The target is a haloacid dehalogenase from Candidatus Peregrinibacteria, possibly one domain of a longer protein; it belongs to a large enzyme superfamily, many of whose members remove phosphate groups. The binder is a 91-residue minibinder. Every structure and every effect on binding described here is computed by a structure prediction model that scores the interface; none is measured. Residues are numbered sequentially along each chain.

Target sequence: MDAIIFDFDGVIVDSEKYWRREEKKFFNSVIPHWNEADHHKIVGMTMAGSYELFKKEYKIAISLEKYLEKYRDIARRVYEQCSLIEGMTVLLGKLQKATIPLAVASSAPGEWVRHILKNQGIIGYFRAIVTAEDIGEHEGKPKPAIYLLTAKKLGVRPETCIAIEDATNGILAAKTAGMQCIGVDFPDGTPQDLSQADFVITNFNELSVERLQSLI

Starting binder sequence: HHHHDRGLRRRSSELSRIFASLFSLIRKLANGEGTVDEIVEEFKALMEEMKDMSDDDKPPARRFMLRVIRYMHRFFPDDERFAELLEELSQ

In silico complex, binder last:
Amino acid sequence: MDAIIFDFDGVIVDSEKYWRREEKKFFNSVIPHWNEADHHKIVGMTMAGSYELFKKEYKIAISLEKYLEKYRDIARRVYEQCSLIEGMTVLLGKLQKATIPLAVASSAPGEWVRHILKNQGIIGYFRAIVTAEDIGEHEGKPKPAIYLLTAKKLGVRPETCIAIEDATNGILAAKTAGMQCIGVDFPDGTPQDLSQADFVITNFNELSVERLQSLI
Amino acid sequence: HHHHDRGLRRRSSELSRIFASLFSLIRKLANGEGTVDEIVEEFKALMEEMKDMSDDDKPPARRFMLRVIRYMHRFFPDDERFAELLEELSQ
């Protein structure tokens, strides 16, 4: 095992419960007859990716530019409320002591990802931080580009990486990139399809350096 | 061997299938496929399948079932069957 690549939302920070609440209000305001049951489809996507997906099934009342402007305002409210997922700081400390390369691969805006990582005092653990702006507009999760770029920035092969994900789209992205994937089943988010993850955990205390090194 | 490997357990094909089947109920809800009665009966059938799973697979399957039933209940708040299934799973 040459690296561990973390998703951000729902993996590093407990943001998914706040995203779900704020996005429900937003989608109802800009998508006529939006069905909340469709929410699961966009978890782990970029903001632009969610527009593209919903535009296939809905008439969205506003332009992409206005959609993204409103969505970025929501991001501030979400990230001001969230905290690190339980056990994250302990896990990062163990992995750093073992000199395992760490990275972030997030569909979230890079300024917010870096701002939160800095404010939580954990930005220094990550050798690479890859975010929405680093990939092509149409190349977001579930496409593998974000994970392939992250492995490239780390100088490692994808098949030697472990990705940690909470979302259907992120799991599919990591598996398509050729990585081993740990799916996290945390209660705060909309249920996601974990069937493609190689392993499933419910708490980071299930992970140790020895267990992670045995996966590859 | 007397002691099991302390490594993380890879998902089994049975656990993977249960996850996929439970998530299929969420897709059916979203797409308006089938009735509430049919969704409840499919969920009950998956609960019965879980009873025959290995001791290693039952806890993660039950945990995901709890998440799915709580989620679906939000769309059918007056249907007592979701509360009944939730109580059964919690035992």

The site on the target is mostly one long loop: it begins at D185, runs through P187, P191 and L194 to D198, and continues into the strand F199–I201. Helical residues flank it, with R20, K24, E36, A37, D38, H40 and K41 on one side and R211, S214 and L215 on another. The surface is mixed: greasy patches sit beside acidic and basic side chains. The binder meets it with an N-terminal loop, helix 1 and helix 3. The starting design is the first baseline, and each variant is compared with the baseline of its moment.

What is the expected binding outcome of R9K/F64Y/Y71W, one loop substitution and two on helix 3?

Prediction: Probably improved binding, so all three substitutions enter the baseline. Binder F64 packs against target P191, while Y64 hydrogen-bonds to the backbone of Q192 and packs on L194. Y71 covers T190 and P191; W71 keeps both and adds E36. Residue 9 only grazes F199 either way, and R67 gives up its packing on P187. A likely reason is the added polar group at 64 and the larger aromatic surface at 71, though the variant cannot separate them.

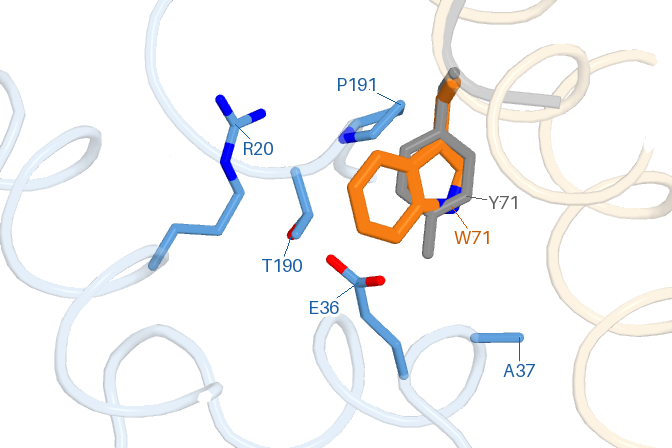
Close-up of binder Y71W near target R20, E36, A37, T190 and P191, with the old side chain gray, the new one orange and the target's residues blue. Here and below, any dashes link polar atoms that lie close in one sampled model; the discussion ignores those that don't recur across predictions.

Does L8I/S16A/A30N, with one loop and two helix 1 substitutions, weaken or strengthen binding to the target?

Prediction: Weakens, by a large margin; the baseline stays. I8 keeps most of L8's greasy contacts, losing I201 and gaining R211. A16 loses the serine's hydrogen bond to the backbone of S195. At position 30, alanine packs on A37 and D38 while its backbone bonds to N35; N30 instead bonds to H40 and the backbone of A37. Binder R6, R11 and F23 each lose a contact too. Asparagine may simply be too bulky for a spot that holds alanine, but three substitutions change together.

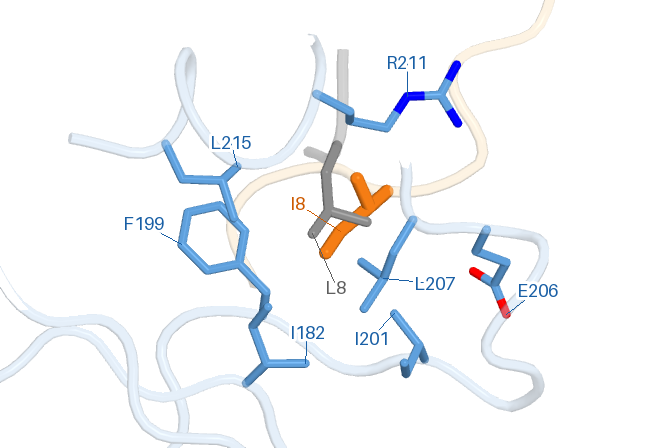
Close-up of binder L8I near target I182, F199, I201, E206, L207, R211 and L215.

In the computational model, does K9L/Y64W tighten or loosen the complex with the target?

Prediction: It loosens the complex greatly, and the baseline stays. W64 still packs on Q192 and L194 but loses Y64's hydrogen bond to the backbone of Q192. L9, in the loop, gains a backbone-to-backbone hydrogen bond with V200. Elsewhere R63 gains a salt bridge with D185, while R10 loses its hydrogen bond to Q180 and its salt bridge with D198. The lost polar and charged links plausibly outweigh the gains, though neither substitution can be blamed alone.

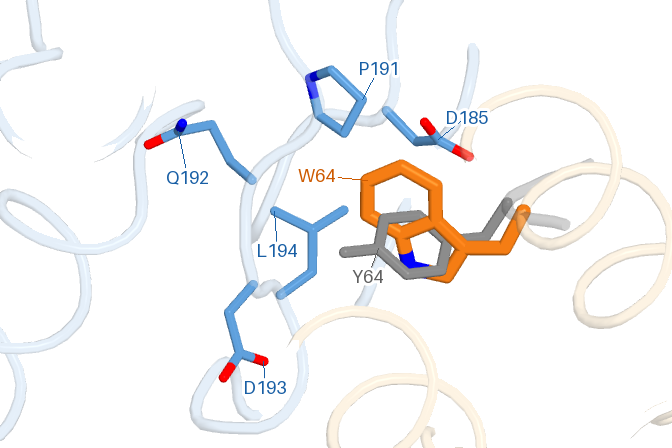
Close-up of binder Y64W near target D185, P191, Q192, D193 and L194.

Relative to the baseline, is the F19Y/F75S variant a tighter or a looser binder of the target?

Prediction: Neither; affinity roughly matches the baseline, which stays. On helix 1, Y19 packs on L194, S195 and V200 just as F19 does. On helix 3, F75 packs on E36 and A37, whereas S75 has no lasting contact. W71 shifts onto A37 and off E36 and T190. The likeliest reading is that residue 19 tolerates a second aromatic and that F75's packing contributes little here.

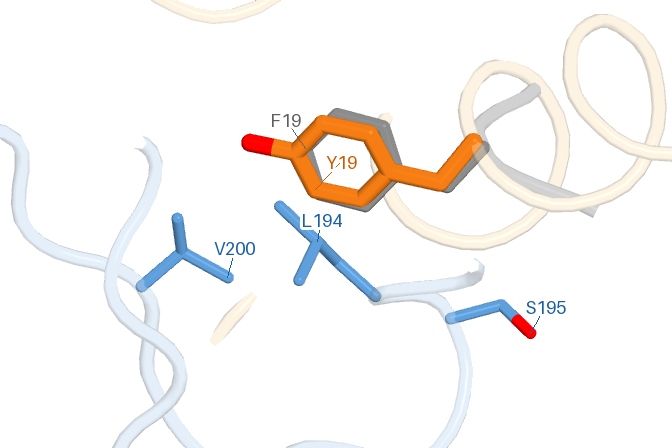
Close-up of binder F19Y near target L194, S195 and V200.

What is the expected binding outcome of R6H/R74Y?

Prediction: Probably unchanged binding, near enough, and the baseline stays. In the loop, the backbone of R6 hydrogen-bonds to R211; H6 merely brushes that residue. On helix 3, R74 forms a salt bridge with E36 but sits near the like-charged R20 and K24. Y74 trades this for hydrogen bonds to K24 and E36, plus packing on E36, while W71 loses its own contact with E36. Losing a salt bridge and some repulsion together may roughly cancel out.

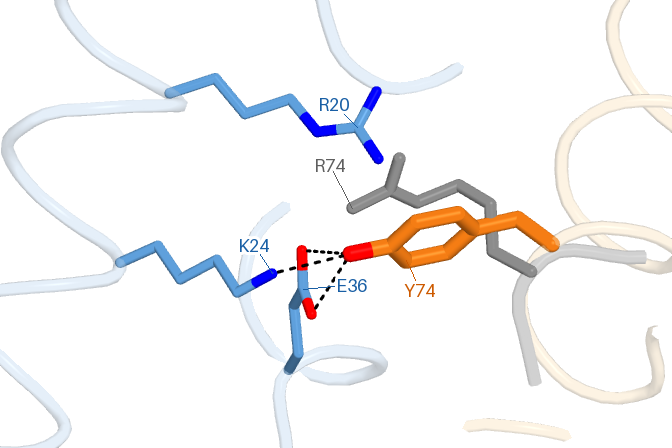
Close-up of binder R74Y near target R20, K24 and E36.

Does R10Y/F19Y/A30V weaken or strengthen binding to the target?

Prediction: Weakens, by a large margin; the baseline stays. Loop residue R10 hydrogen-bonds to Q180, forms a salt bridge with D198 and packs on F199; Y10 only grazes D198. Y19 again keeps its predecessor's contacts. V30 still packs on A37 but loses D38 and the backbone hydrogen bond to N35. F23 and I26 also lose contacts with P191 and H40 respectively. Tyrosine has no positive charge to offer D198, a probable part of the loss, but A30V is an equally open suspect.

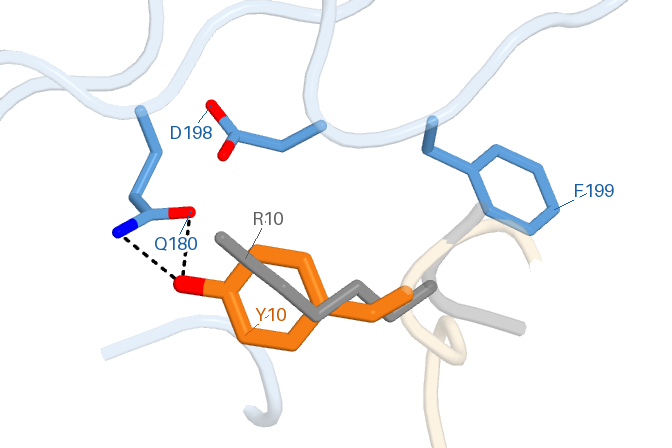
Close-up of binder R10Y near target Q180, D198 and F199.

In the computational model, does L8I/W71Y tighten or loosen the complex with the target?

Prediction: Neither; the modelled complex scores about the same, and the baseline stays. I8 packs on F199 and R211, without L8's reach to I182, I201, L207 and L215. Y71 retains T190 and P191 but drops E36. R11 and I26 each lose a contact as well. The contacts alone would suggest a loss, so they do not explain this steadiness. The result does make L8I an unlikely sole cause of the earlier drop with S16A and A30N.

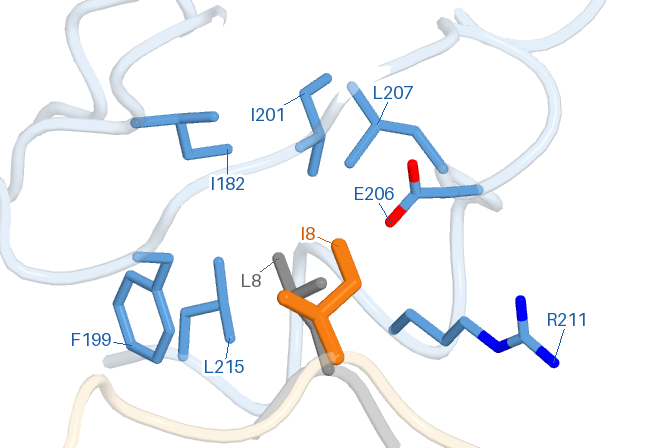
Close-up of binder L8I near target I182, F199, I201, E206, L207, R211 and L215.

Relative to the baseline, is the K9R/R11D/R67K variant a tighter or a looser binder of the target?

Prediction: Neither; affinity stays about level, as does the baseline. R9 touches D198 and F199 only lightly. D11 keeps the backbone pairing with D198 but swaps side-chain hydrogen bonds to the backbones of S195 and A197 for one to the backbone of V200. On helix 3, K67 keeps the salt bridge with D185 and the bond to the backbone of F186, losing those to D188 and T190. Lysine carries the same positive charge as arginine, which probably helps it stand in.

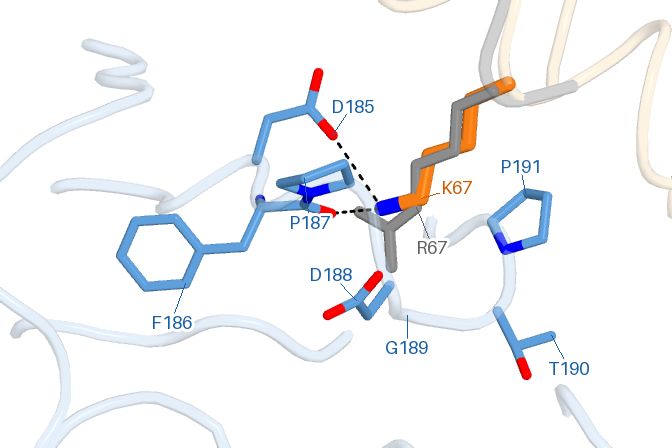
Close-up of binder R67K near target D185, F186, P187, D188, G189, T190 and P191.

What is the expected binding outcome of S16A/P60F?

Prediction: Probably improved binding, so both substitutions join the baseline. A16 loses the serine's hydrogen bond to the backbone of S195 and now only skims that residue. P60, on helix 3, has no lasting contact, whereas F60 packs on V200 and T202. Nearby, R63 gains packing and a salt bridge with D185, while R11 loses its packing on A197. The new greasy contact at 60 is a plausible source of the gain, although S16A comes with it.

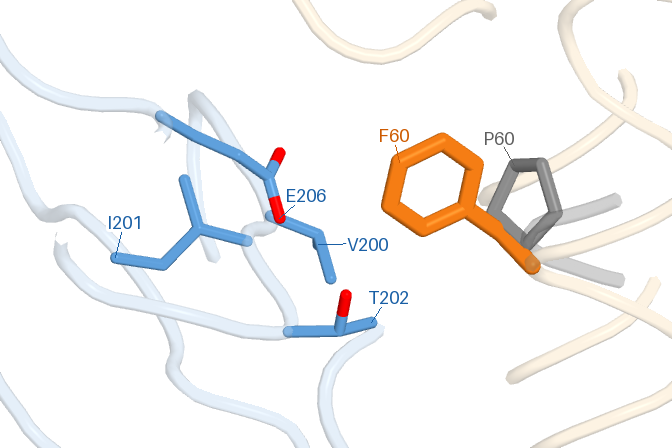
Close-up of binder P60F near target V200, I201, T202 and E206.

Does L8W/R63W weaken or strengthen binding to the target?

Prediction: Weakens, plainly; the baseline stays. W8 keeps F199 and L215 and exchanges R211 for S214. On helix 3, R63 has a salt bridge with D185, a hydrogen bond to its backbone, and packing on D185 and T202. W63 keeps the packing and still hydrogen-bonds to D185, but the salt bridge is gone. An uncharged side chain facing an acidic residue is a reasonable explanation, though L8W may contribute.

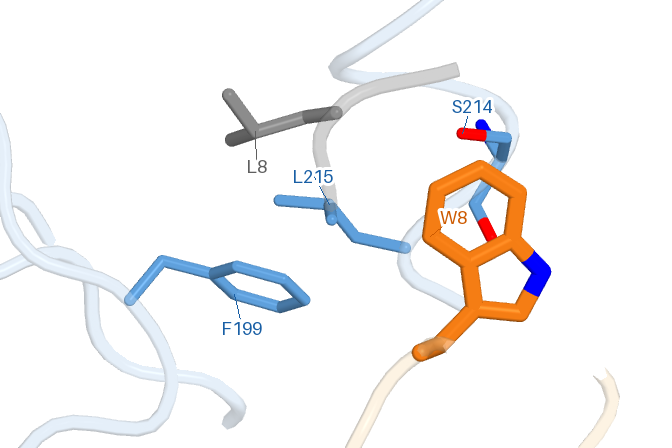
Close-up of binder L8W near target F199, S214 and L215, with the old binder laid onto the new pose.

In the computational model, does R11K/F60M/R74K tighten or loosen the complex with the target?

Prediction: Neither; the modelled complex is about as tight as before, and the baseline stays. K11 keeps the hydrogen bonds to the backbones of S195 and A197 and the backbone pairing with D198, and adds packing. M60 covers V200 and T202 as F60 does. K74 preserves both the salt bridge with E36 and the crowding by R20 and K24. Each substitution keeps the character of the side chain it replaces, charged for charged and greasy for greasy, which probably accounts for the result.

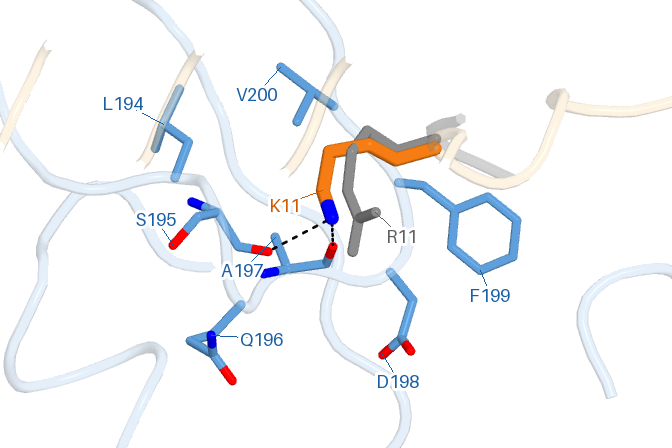
Close-up of binder R11K near target L194, S195, Q196, A197, D198, F199 and V200.

Relative to the baseline, is the I26A/A30V variant, altered twice on helix 1, a tighter or a looser binder of the target?

Prediction: Looser, by a large margin; the baseline stays. I26 packs on H40 and P191, but A26 has no lasting contact. V30 still packs on A37 while losing the backbone hydrogen bond to N35. N31, R63 and W71 also lose links to K41, D185 and E36. Alanine is probably too small to fill isoleucine's place, and A30V now appears in a second much weaker variant, again with company.

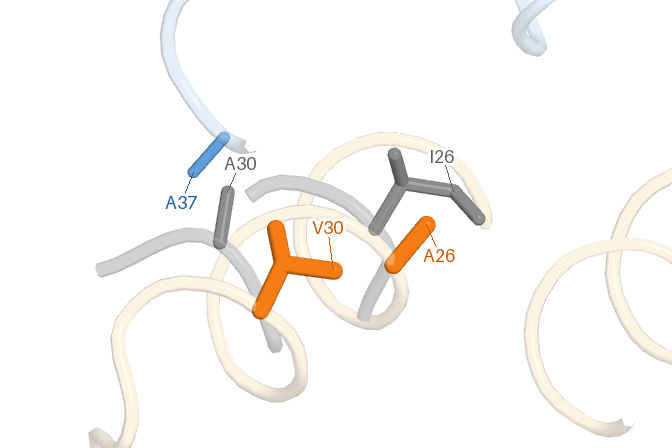
Close-up of binder I26A and A30V near target A37, with the old binder laid onto the new pose.

What is the expected binding outcome of F19N/R67L/W71I?

Prediction: Probably much diminished binding; the baseline stays. The model cannot place this variant reliably, so its new contacts cannot be read. What is at stake is clear: F19 packs on L194, S195 and V200; R67 forms a salt bridge with D185 and hydrogen-bonds to the backbones of F186, D188, G189 and T190; W71 packs on E36, T190 and P191. The substitutions remove two aromatics and a positive charge, a likely but undivided cause.

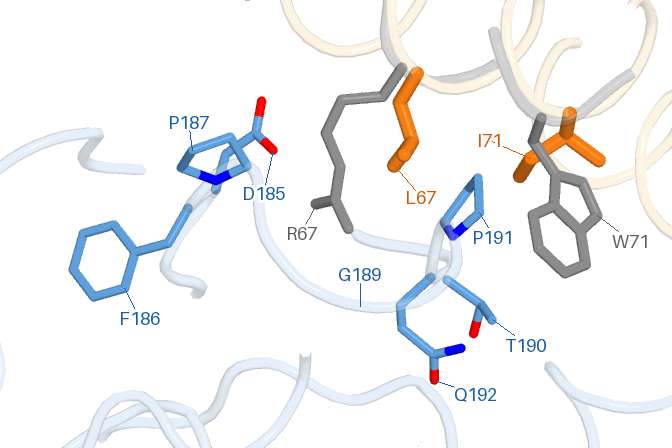
Close-up of binder R67L and W71I near target D185, F186, P187, G189, T190, P191 and Q192, with the variant laid onto the earlier design's pose.

Does L8M/R27I/A30K weaken or strengthen binding to the target?

Prediction: Weakens, by a large margin; the baseline stays. Several contacts actually grow: M8 adds I182, I201 and L207, and I27 packs on H40, which R27 only grazes. K30 forms a salt bridge with D38 but lies near the like-charged K41, and the backbone hydrogen bond to N35 disappears. R10 also loses its links to Q180 and D198. Repulsion from K41 may contribute, and the variant shows that extra contacts do not guarantee a better prediction.

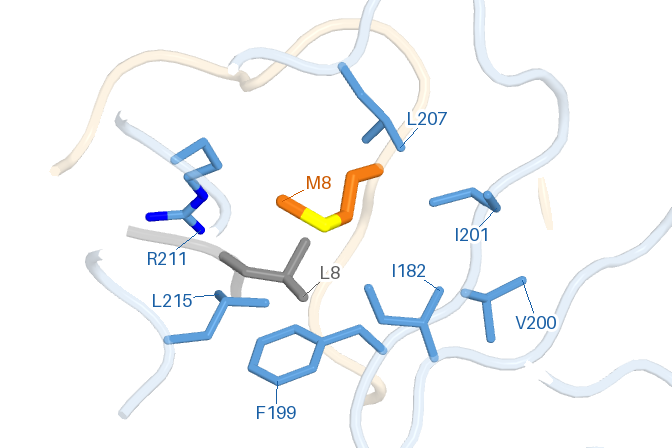
Close-up of binder L8M near target I182, F199, V200, I201, L207, R211 and L215, with the old binder laid onto the new pose.

In the computational model, does G7Y/F23L tighten or loosen the complex with the target?

Prediction: It loosens the complex greatly, and the baseline stays. In the loop, Y7 gains backbone pairing with T202 and packs on N203. On helix 1, F23 packs on H40, P191, Q192 and D193, but L23 holds only D193. R10 loses both its links, to Q180 and D198, and N31 loses its bond to K41. Leucine's smaller, non-aromatic side chain probably covers too little here, though G7Y also disturbs the loop's contacts.

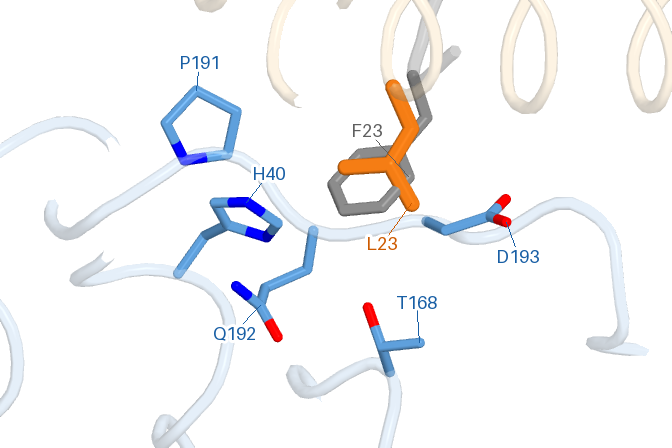
Close-up of binder F23L near target H40, T168, P191, Q192 and D193.

Relative to the baseline, is the F60L/Y64W variant a tighter or a looser binder of the target?

Prediction: Looser, plainly; the baseline stays. L60 keeps V200 but trades T202 for D185. W64 gains a hydrogen bond to D185 and packs on it, yet loses Y64's bond to the backbone of Q192. R63 and R67 each give up a contact, while L29 gains one with A37. Y64W has now accompanied two losses, both times without that Q192 bond, which may matter; F60L remains a possible contributor.

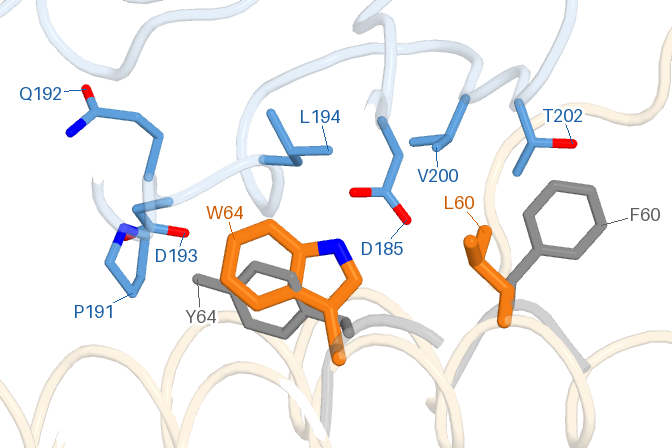
Close-up of binder F60L and Y64W near target D185, P191, Q192, D193, L194, V200 and T202.

What is the expected binding outcome of Y64F/F75Y?

Prediction: Probably diminished binding, plainly so; the baseline stays. F64 packs on P191 and Q192 but loses L194 and the hydrogen bond to the backbone of Q192. Y75 gains a hydrogen bond to N35 and keeps A37, but not E36. W71 moves onto A37, away from E36 and T190. Phenylalanine lacks tyrosine's hydroxyl, a likely factor at position 64, though F75Y is not cleared.

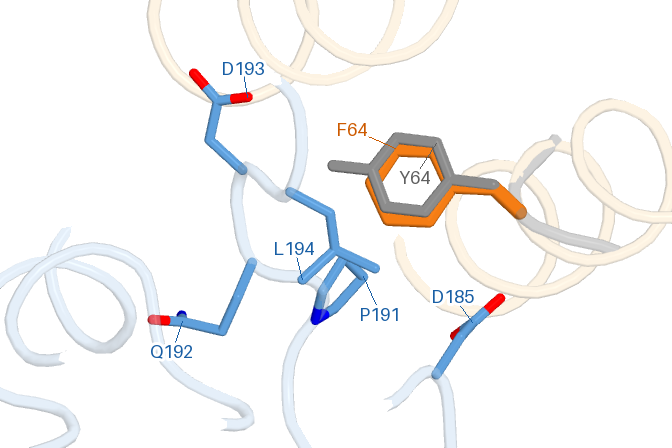
Close-up of binder Y64F near target D185, P191, Q192, D193 and L194.

Does F23R/I26L weaken or strengthen binding to the target?

Prediction: Weakens, by a large margin; the baseline stays. The model again gives no dependable placement, so only the old contacts can be discussed. F23 packs on H40, P191, Q192 and D193, and I26 packs on H40 and P191. Replacing a greasy aromatic with a charged arginine is the more drastic change and a plausible cause, but I26L is not tested apart from it.

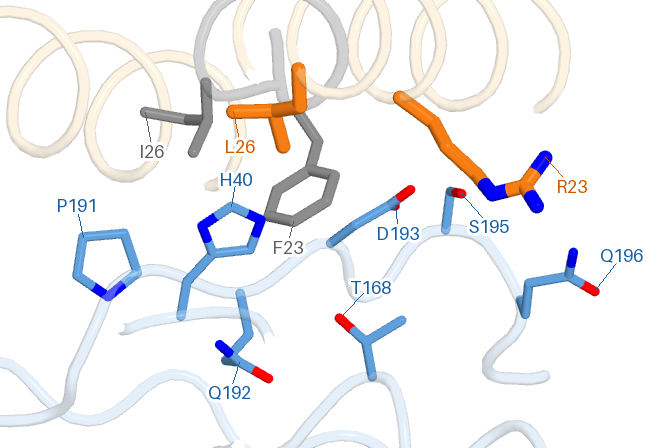
Close-up of binder F23R and I26L near target H40, T168, P191, Q192, D193, S195 and Q196.

The overall best is therefore the starting design with R9K, S16A, P60F, F64Y and Y71W, predicted to bind far better than the start.

Final binder sequence: HHHHDRGLKRRSSELARIFASLFSLIRKLANGEGTVDEIVEEFKALMEEMKDMSDDDKPFARRYMLRVIRWMHRFFPDDERFAELLEELSQ

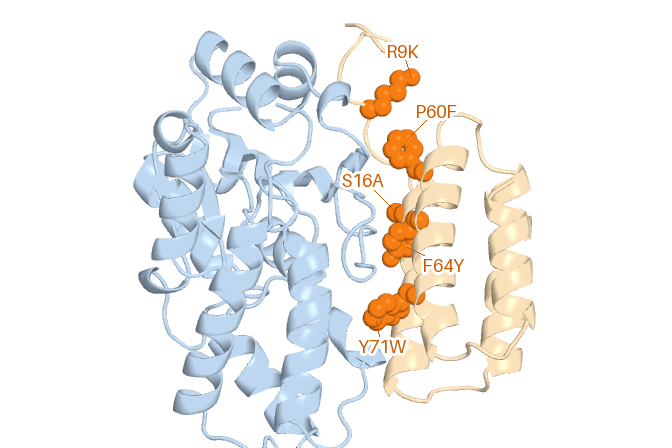
The whole final complex, with the target pale blue, the binder pale orange, and the side chains that differ from the start as orange spheres.

What does this target want from a binder? The predictions favor a greasy, largely aromatic core flanked by positive charges. On helix 1, F19 and F23 cover much of the stretch from P191 to V200, with I26 beside them on H40 and P191. Tyrosine seems acceptable at 19, while every other replacement tried at 19, 23 or 26 falls in a much weaker variant. Position 30 appears to want alanine: asparagine, valine and lysine each accompany a large loss, though never alone.

On helix 3, a large greasy side chain suits position 60, where phenylalanine and methionine score alike. Tyrosine looks best at 64, combining packing with a hydrogen bond to the backbone of Q192. An aromatic suits 71, whether tryptophan or tyrosine. Positive charge suits 63 and 67, facing D185, and lysine can serve at 67. In the N-terminal loop, R10 is worth keeping for Q180 and D198, and a greasy residue fits at 8. Positions 11 and 74 are more forgiving.

What to avoid, on these predictions, is bulk at 30, lost charge opposite D185 or D198, and shrinking the core on helix 1. Because every lesson comes from substitutions made together, each is best treated as a lead to test singly.